Interviewer: What is the target, and where does the binder sit?

Designer: It is a WH2 domain-containing protein from Actinomycetes, possibly just one domain of it. The site is a largely nonpolar patch of helices, bordered by loops and a short strand. All structures and binding changes here are computed, not measured.

Interviewer: The target sequence is: MAYPDVVALLRTYLLPIVDPVEVVSRVPLPRPDQLVQIRRVGGTELRPVRDQPRVDVFCWAATDPAAWTLADLVRRSVHALAGTVLLGPTVYRVDETLGPRSLDDPPTGTPRVWMTFSVSVRADDAIAR

The starting binder, a 63-residue minibinder, is: QSIRELLRFFESLYDNLARENPGLAPLVRKYKRRLRRLARRARSRSEFYRQAARLFARFLQEQ

Co-folded model of the target and the binder:
């Protein structure tokens, strides 16, 4: 049984919201001035139909205020997903396991705001069939 | 996803935010009216999706 790819769903959801900022898993070369990076960093499978992926989100920008503005938009957007059905799965809970904090990119010093969510999903269509 | 399903999805996003902060109810009503107009005018599902998402982004930035 395949669980929903929550990173892909979040990317699809966020991409038009943060447009023209790109939403990626891996930082591209060359790196754009603004970027939302999403990575699955763990999570708990709750069989048979539930998954609780933990995802890191990094909001990159040229300045600290721009990074925080982008991060606030992303944070509010992700929290609004609780109780919705998006592209198949129900997102029944969003937990902010680590609130937004500045974490400049160590190699470049580029401003970033880092936050972590646990996004609880139920694969309604995959199982209910 | 049909335009109707996407419309319900975006409406639920607004409704969630109004539930968390009842003071947003007038602004939510305004934006939901705009959202419904976008749904009627959209030529495709992907066009509606982009426009609805940009509208939602504006709502979040306005508060």
């Amino acid at each position: 049984m395949a669980y929903p790819d929550v990173v892909a769903l979040l990317r699809t959801y966020l991409l038009p919201i943060v447009d023209p900022v790109e939403v990626v898993s891996r930082v591209p070369l060359p790196r754009p001035d603004q970027l939302v990076q999403i990575r699955r960093v763990g999570g708990t499978e709750l069989r048979p139909v539930r998954d609780q992926p933990r995802v890191d989100v990094f909001c990159w920008a040229a300045t600290d205020p721009a990074a925080w503005t982008l991060a606030d938009l992303v944070r509010r957007s992700v929290h609004a997903l609780a109780g919705t059905v998006l592209l198949g799965p129900t997102v029944y809970r969003v937990d902010e396991t680590l609130g937004p904090r500045s974490l400049d990119d160590p190699p470049t010093g580029t401003p970033r705001v880092w936050m972590t969510f646990s996004v609880s999903v139920r694969a309604d269509d995959a199982i209910a069939r | 996803q049909s335009i109707r399903e996407l419309l319900r999805f975006f409406e639920s996003l607004y409704d969630n935010l109004a539930r968390e902060n009842p003071g947003l109810a007038p602004l939510v009503r305004k934006y939901k009216r705009r959202l419904r107009r976008l749904a009627r005018r959209a030529r495709s599902r992907s066009e509606f999706y982009r426009q609805a998402a940009r509208l939602f982004a504006r709502f979040l930035q306005e508060q």

How do they meet?

Designer: On the binder's first helix, Phe9 and Leu13 lie against target Tyr13 and Leu81, while Asn16 hydrogen-bonds to the backbone of Ala80 and Ala82. Its third helix runs from target Thr12, past Pro16 and Ile17, to Leu73, Arg76 and Ser77.

Interviewer: The first step changes binder Ala57 to Ile. What happens?

Designer: Predicted binding is much weaker. Ala57, on the third helix, rests against target Ile17, and with Ile no reliable complex emerges. The branched side chain probably lacks room, so Ala stays.

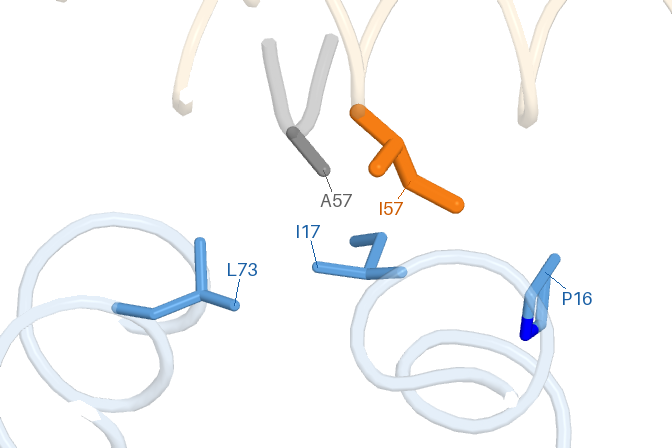
Ala57 to Ile near target Pro16, Ile17 and Leu73, with the old side chain gray, the new one orange and target residues blue. Here and below, any dashes link polar atoms that lie close in one sampled model; only those that persist from model to model count as bonds in the text.

Interviewer: What about binder Tyr49 to Phe?

Designer: That is a large predicted gain. Tyr49 touches target Thr12 and Pro16 and hydrogen-bonds to the Thr12 backbone. Phe gives up the bond but retains the packing, suggesting that this spot suits a ring without a hydroxyl. Elsewhere, binder Gln61 reaches Leu73 and binder Leu17 leaves Ala80. This becomes the parent sequence.

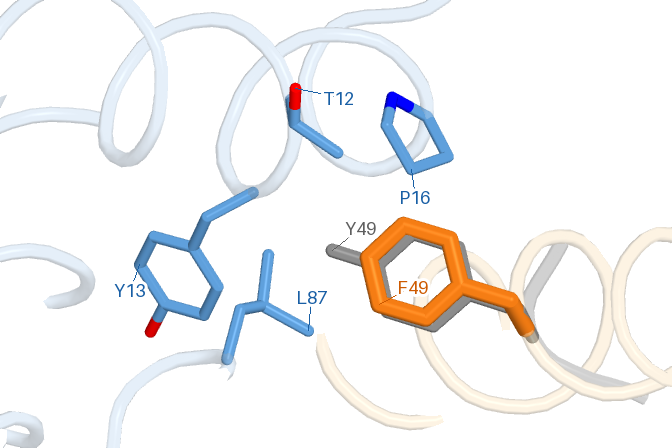
Tyr49 to Phe beside target Thr12, Tyr13, Pro16 and Leu87.

Interviewer: And binder Ala18 to Glu with Gln61 to Arg?

Designer: Predicted binding is stronger, and both carry forward. Position 18 makes no lasting target contact either way. Gln61 lies against target Leu73, whereas Arg only grazes Ile17, Leu73 and Arg76. Binder Leu17 regains Ala80, and Phe49 picks up Tyr13. Neither substitution can be credited alone.

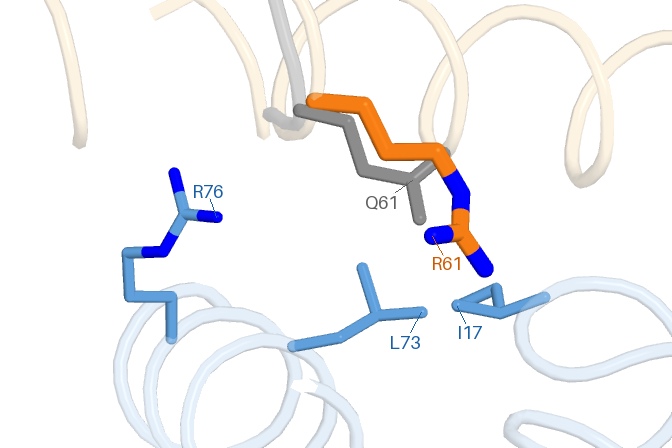
Gln61 to Arg near target Ile17, Leu73 and Arg76.

Interviewer: How does binder Leu17 to Glu fare?

Designer: It is computed to be unfavorable. This first-helix residue trades packing on target Ala80 for a salt bridge with Arg76. Binder Arg61 gains a hydrogen bond to the target's Ile17 backbone, but binder Arg54 loses its salt bridge with Asp19. The new pairings apparently don't repay what is lost, so Leu remains.

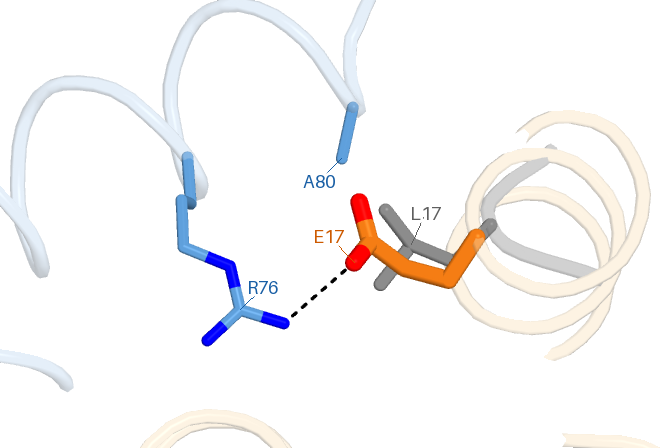
Leu17 to Glu beside target Arg76 and Ala80.

Interviewer: What does binder Ala57 to Glu do?

Designer: It brings a large predicted loss. Glu still touches target Ile17 and adds Leu73, and binder Ala53 and Phe56 also meet Ile17, though Phe49 loses Tyr13. Squeezing a long, charged side chain between nonpolar residues probably outweighs the extra contacts. The parent sequence stands.

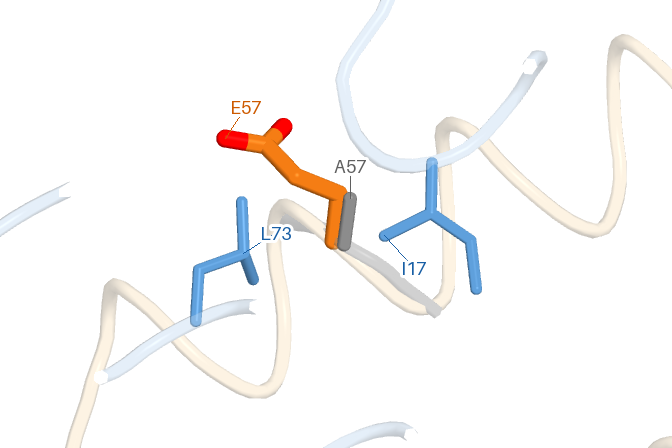
Ala57 to Glu beside target Ile17 and Leu73.

Interviewer: Suppose binder Phe49 goes to His and Phe56 to Pro?

Designer: Predicted binding is far weaker, and neither is kept. Phe49 covers target Thr12, Tyr13 and Pro16, and Phe56 touches Ala80, but the variant has no dependable placement. His is more polar and Pro tends to break helices, so either could be responsible.

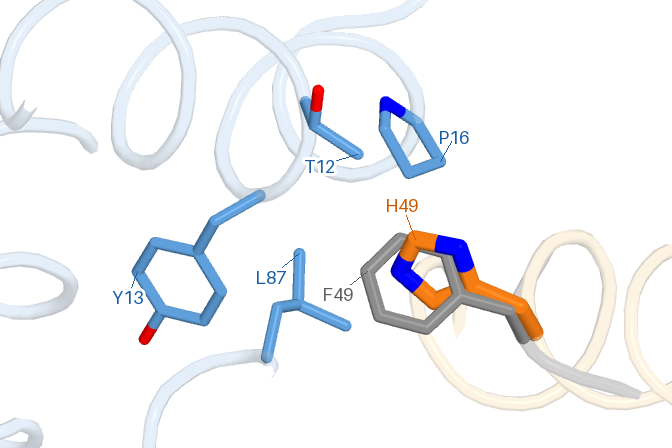
Phe49 to His, overlaid on the earlier design's pose, near target Thr12, Tyr13, Pro16 and Leu87.

Interviewer: And binder Phe49 to Asp?

Designer: That is computed to be highly unfavorable. The ring's packing against target Thr12, Tyr13 and Pro16 gives way to an uncertain complex. A short, charged side chain presumably cannot cover that surface, so Phe stays.

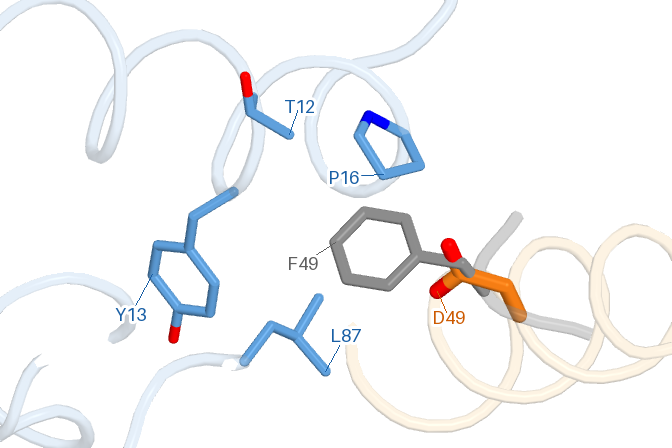
Phe49 to Asp near target Thr12, Tyr13, Pro16 and Leu87.

Interviewer: What comes of binder Ala53 to Thr with Leu60 to Asn?

Designer: A large predicted loss, so both are dropped. On the third helix, Ala53 touches target Pro16, while Leu60 nestles against Leu73, Arg76 and Ser77 and hydrogen-bonds to Arg76 through its backbone. The variant cannot be placed with confidence. Thr may crowd Pro16, or Asn may be too polar.

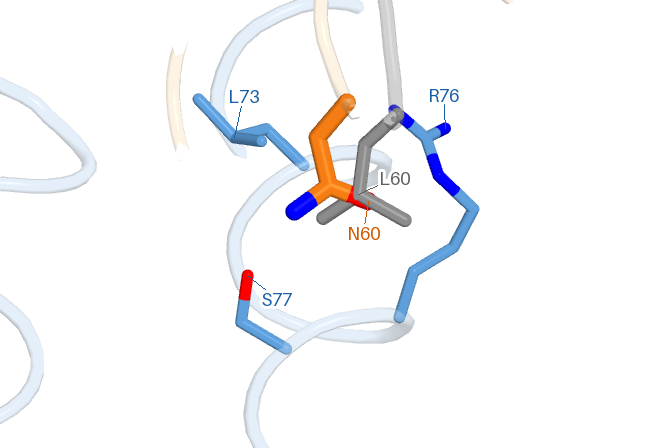
Leu60 to Asn near target Leu73, Arg76 and Ser77.

Interviewer: How about binder Leu13 to Phe with Leu60 to Ile?

Designer: Predicted binding is much weaker, and the leucines stay. Leu13 fits against target Tyr13, Ala80 and Leu81, and Leu60 against Leu73, Arg76 and Ser77, but no convincing arrangement survives the change. Both replacements are nonpolar, so shape probably matters at one position or both.

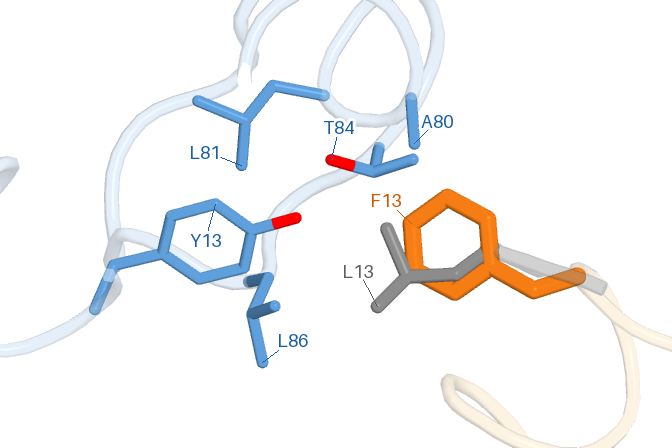
Leu13 to Phe near target Tyr13, Ala80, Leu81, Thr84 and Leu86.

Interviewer: What of binder Asn16 to Asp with Phe49 to Asn?

Designer: The pair is computed to be very unfavorable and is discarded. No trustworthy complex forms. Asp lacks the amide hydrogens that Asn16 can offer the target's Ala80 and Ala82 backbone, and Asn49 lacks the ring that covers Thr12, Tyr13 and Pro16. This step cannot separate those effects.

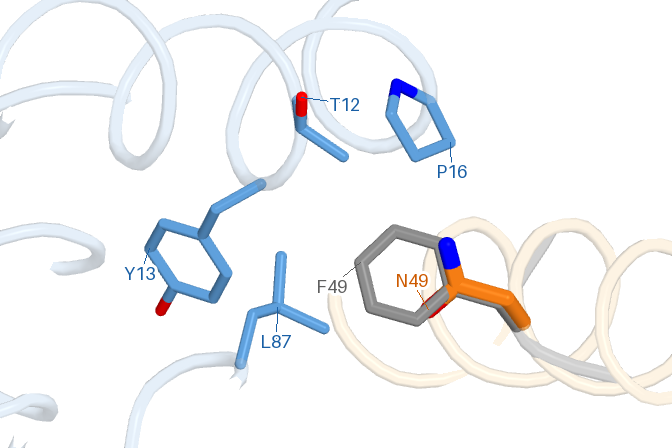
Phe49 to Asn, overlaid on the earlier design's pose, near target Thr12, Tyr13, Pro16 and Leu87.

Interviewer: And binder Leu6 to Glu with Arg54 to Asn?

Designer: There is a large predicted loss, leaving the parent sequence unchanged. Leu6, on the first helix, only brushes target Leu87, while Arg54, on the third, pairs with Asp19. The variant's placement is uncertain. Losing that salt bridge could matter, but so could Glu6 disturbing the binder's fold.

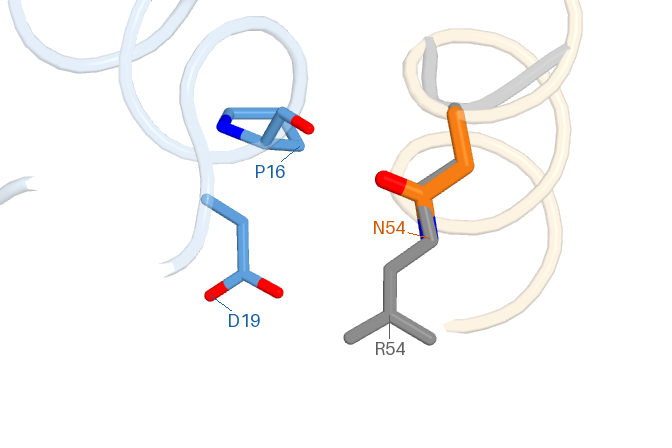
Arg54 to Asn, overlaid on the earlier design's pose, near target Pro16 and Asp19.

Interviewer: What happens with binder Leu13 to Glu?

Designer: Predicted binding is far weaker. Leu's contacts with target Tyr13, Ala80 and Leu81 give way to no clear binding arrangement. Burying a charge in that nonpolar spot is probably costly, and Leu is retained.

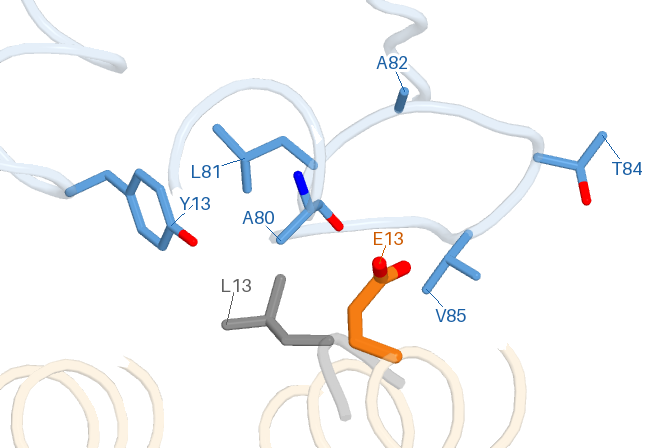
Leu13 to Glu near target Tyr13, Ala80, Leu81, Ala82, Thr84 and Val85.

Interviewer: And binder Ala57 to Gly?

Designer: It is computed to be favorable and joins the parent sequence. Where Ala presses on target Ile17, Gly just skims Ile17 and Leu73. Binder Arg54 now touches Pro16, Phe56 touches Ile17, and Arg61 hydrogen-bonds to the Ile17 backbone, although Gln1 loses packing on Leu87 and Phe49 on Pro16. Removing the methyl may let the helix settle closer, which fits the predicted losses with the larger Ile and Glu.

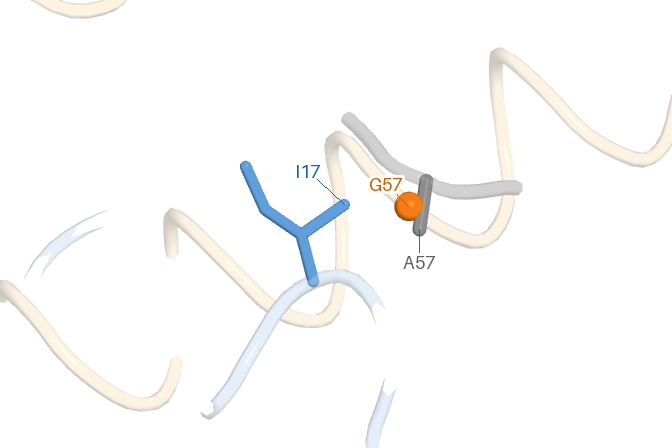
Ala57 to Gly beside target Ile17.

Interviewer: What does binder Arg61 to Tyr give?

Designer: A predicted loss. Arg bonds to the target's Ile17 backbone and lies along Leu73, whereas Tyr touches Thr69 instead. The rigid ring seems unable to replace both roles, so Arg stays.

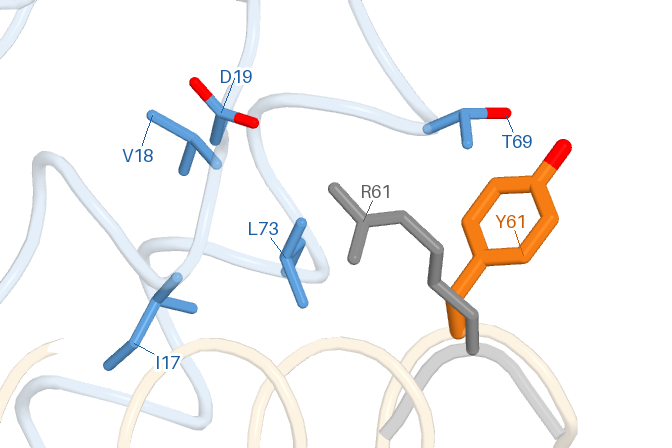
Arg61 to Tyr near target Ile17, Val18, Asp19, Thr69 and Leu73.

Interviewer: How does binder Leu13 to Lys fare?

Designer: Predicted binding is much weaker, so it is set aside. Lys still touches target Ala80 and hydrogen-bonds to the Ala80 and Ala82 backbone, but abandons Tyr13 and Leu81. Binder Phe49 gains Leu86, while Phe9 loses Val85, and Gln1 and Asn16 lose their bonds to Leu87 and Ala80 respectively. This spot apparently suits neither charge.

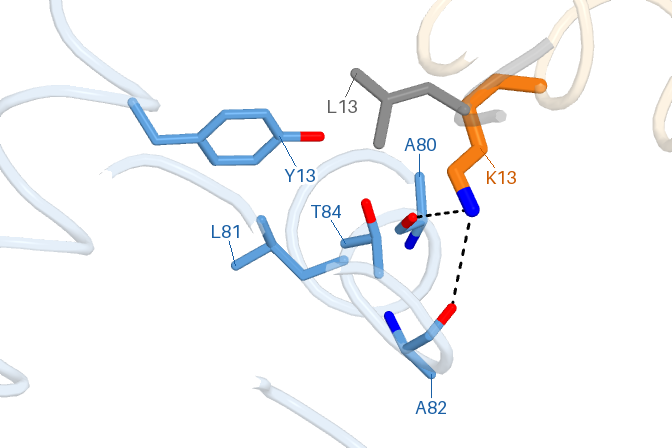
Leu13 to Lys near target Tyr13, Ala80, Leu81, Ala82 and Thr84.

Interviewer: And binder Leu60 to Lys?

Designer: That is a large predicted loss, and Leu remains. Its fit against target Leu73, Arg76 and Ser77 is replaced by no credible complex. Lys probably fills the space poorly while bringing positive charge near Arg76.

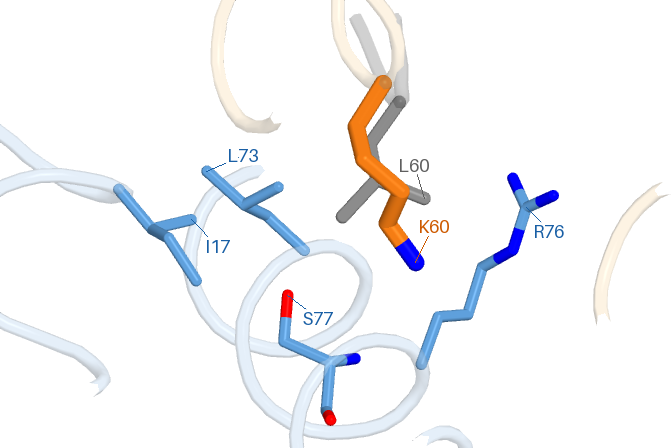
Leu60 to Lys near target Ile17, Leu73, Arg76 and Ser77.

Interviewer: Which design comes out best overall?

Designer: The one combining Ala18 to Glu, Tyr49 to Phe, Ala57 to Gly and Gln61 to Arg. Its predicted binding is much stronger than the starting binder's, and its interface is modelled with confidence.

Its sequence is: QSIRELLRFFESLYDNLERENPGLAPLVRKYKRRLRRLARRARSRSEFFRQAARLFGRFLREQ

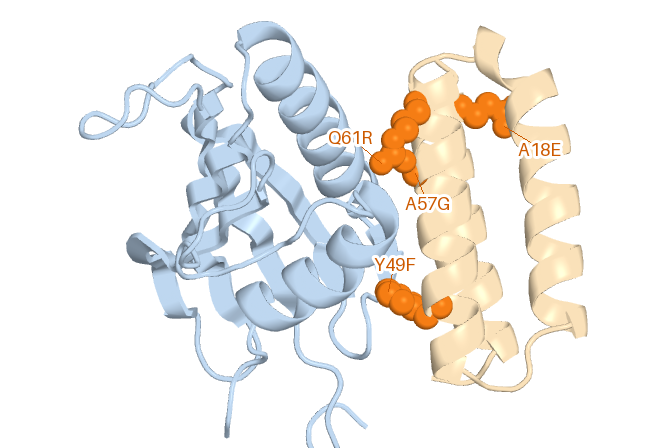
The whole final complex, with the target pale blue, the binder pale orange and side chains that differ from the start as orange spheres.

Interviewer: So what does this target want from a binder?

Designer: The predictions favor nonpolar packing: binder Leu13 against target Tyr13, Ala80 and Leu81, Leu17 on Ala80, Leu60 by Leu73, and Phe49 over Thr12 and Tyr13. Position 57, facing target Ile17, does best as Gly. Around this core, binder Arg61 bonds to the target backbone and fares better than Tyr. Phe9, Ala53 and Phe56 add packing, Asn16 bonds to backbone and Arg54 pairs with Asp19, though no step isolates their worth. The predictions argue against bulk at binder position 57 and charge at 13, 17, 49, 57 or 60, even when it brings a new hydrogen bond or salt bridge.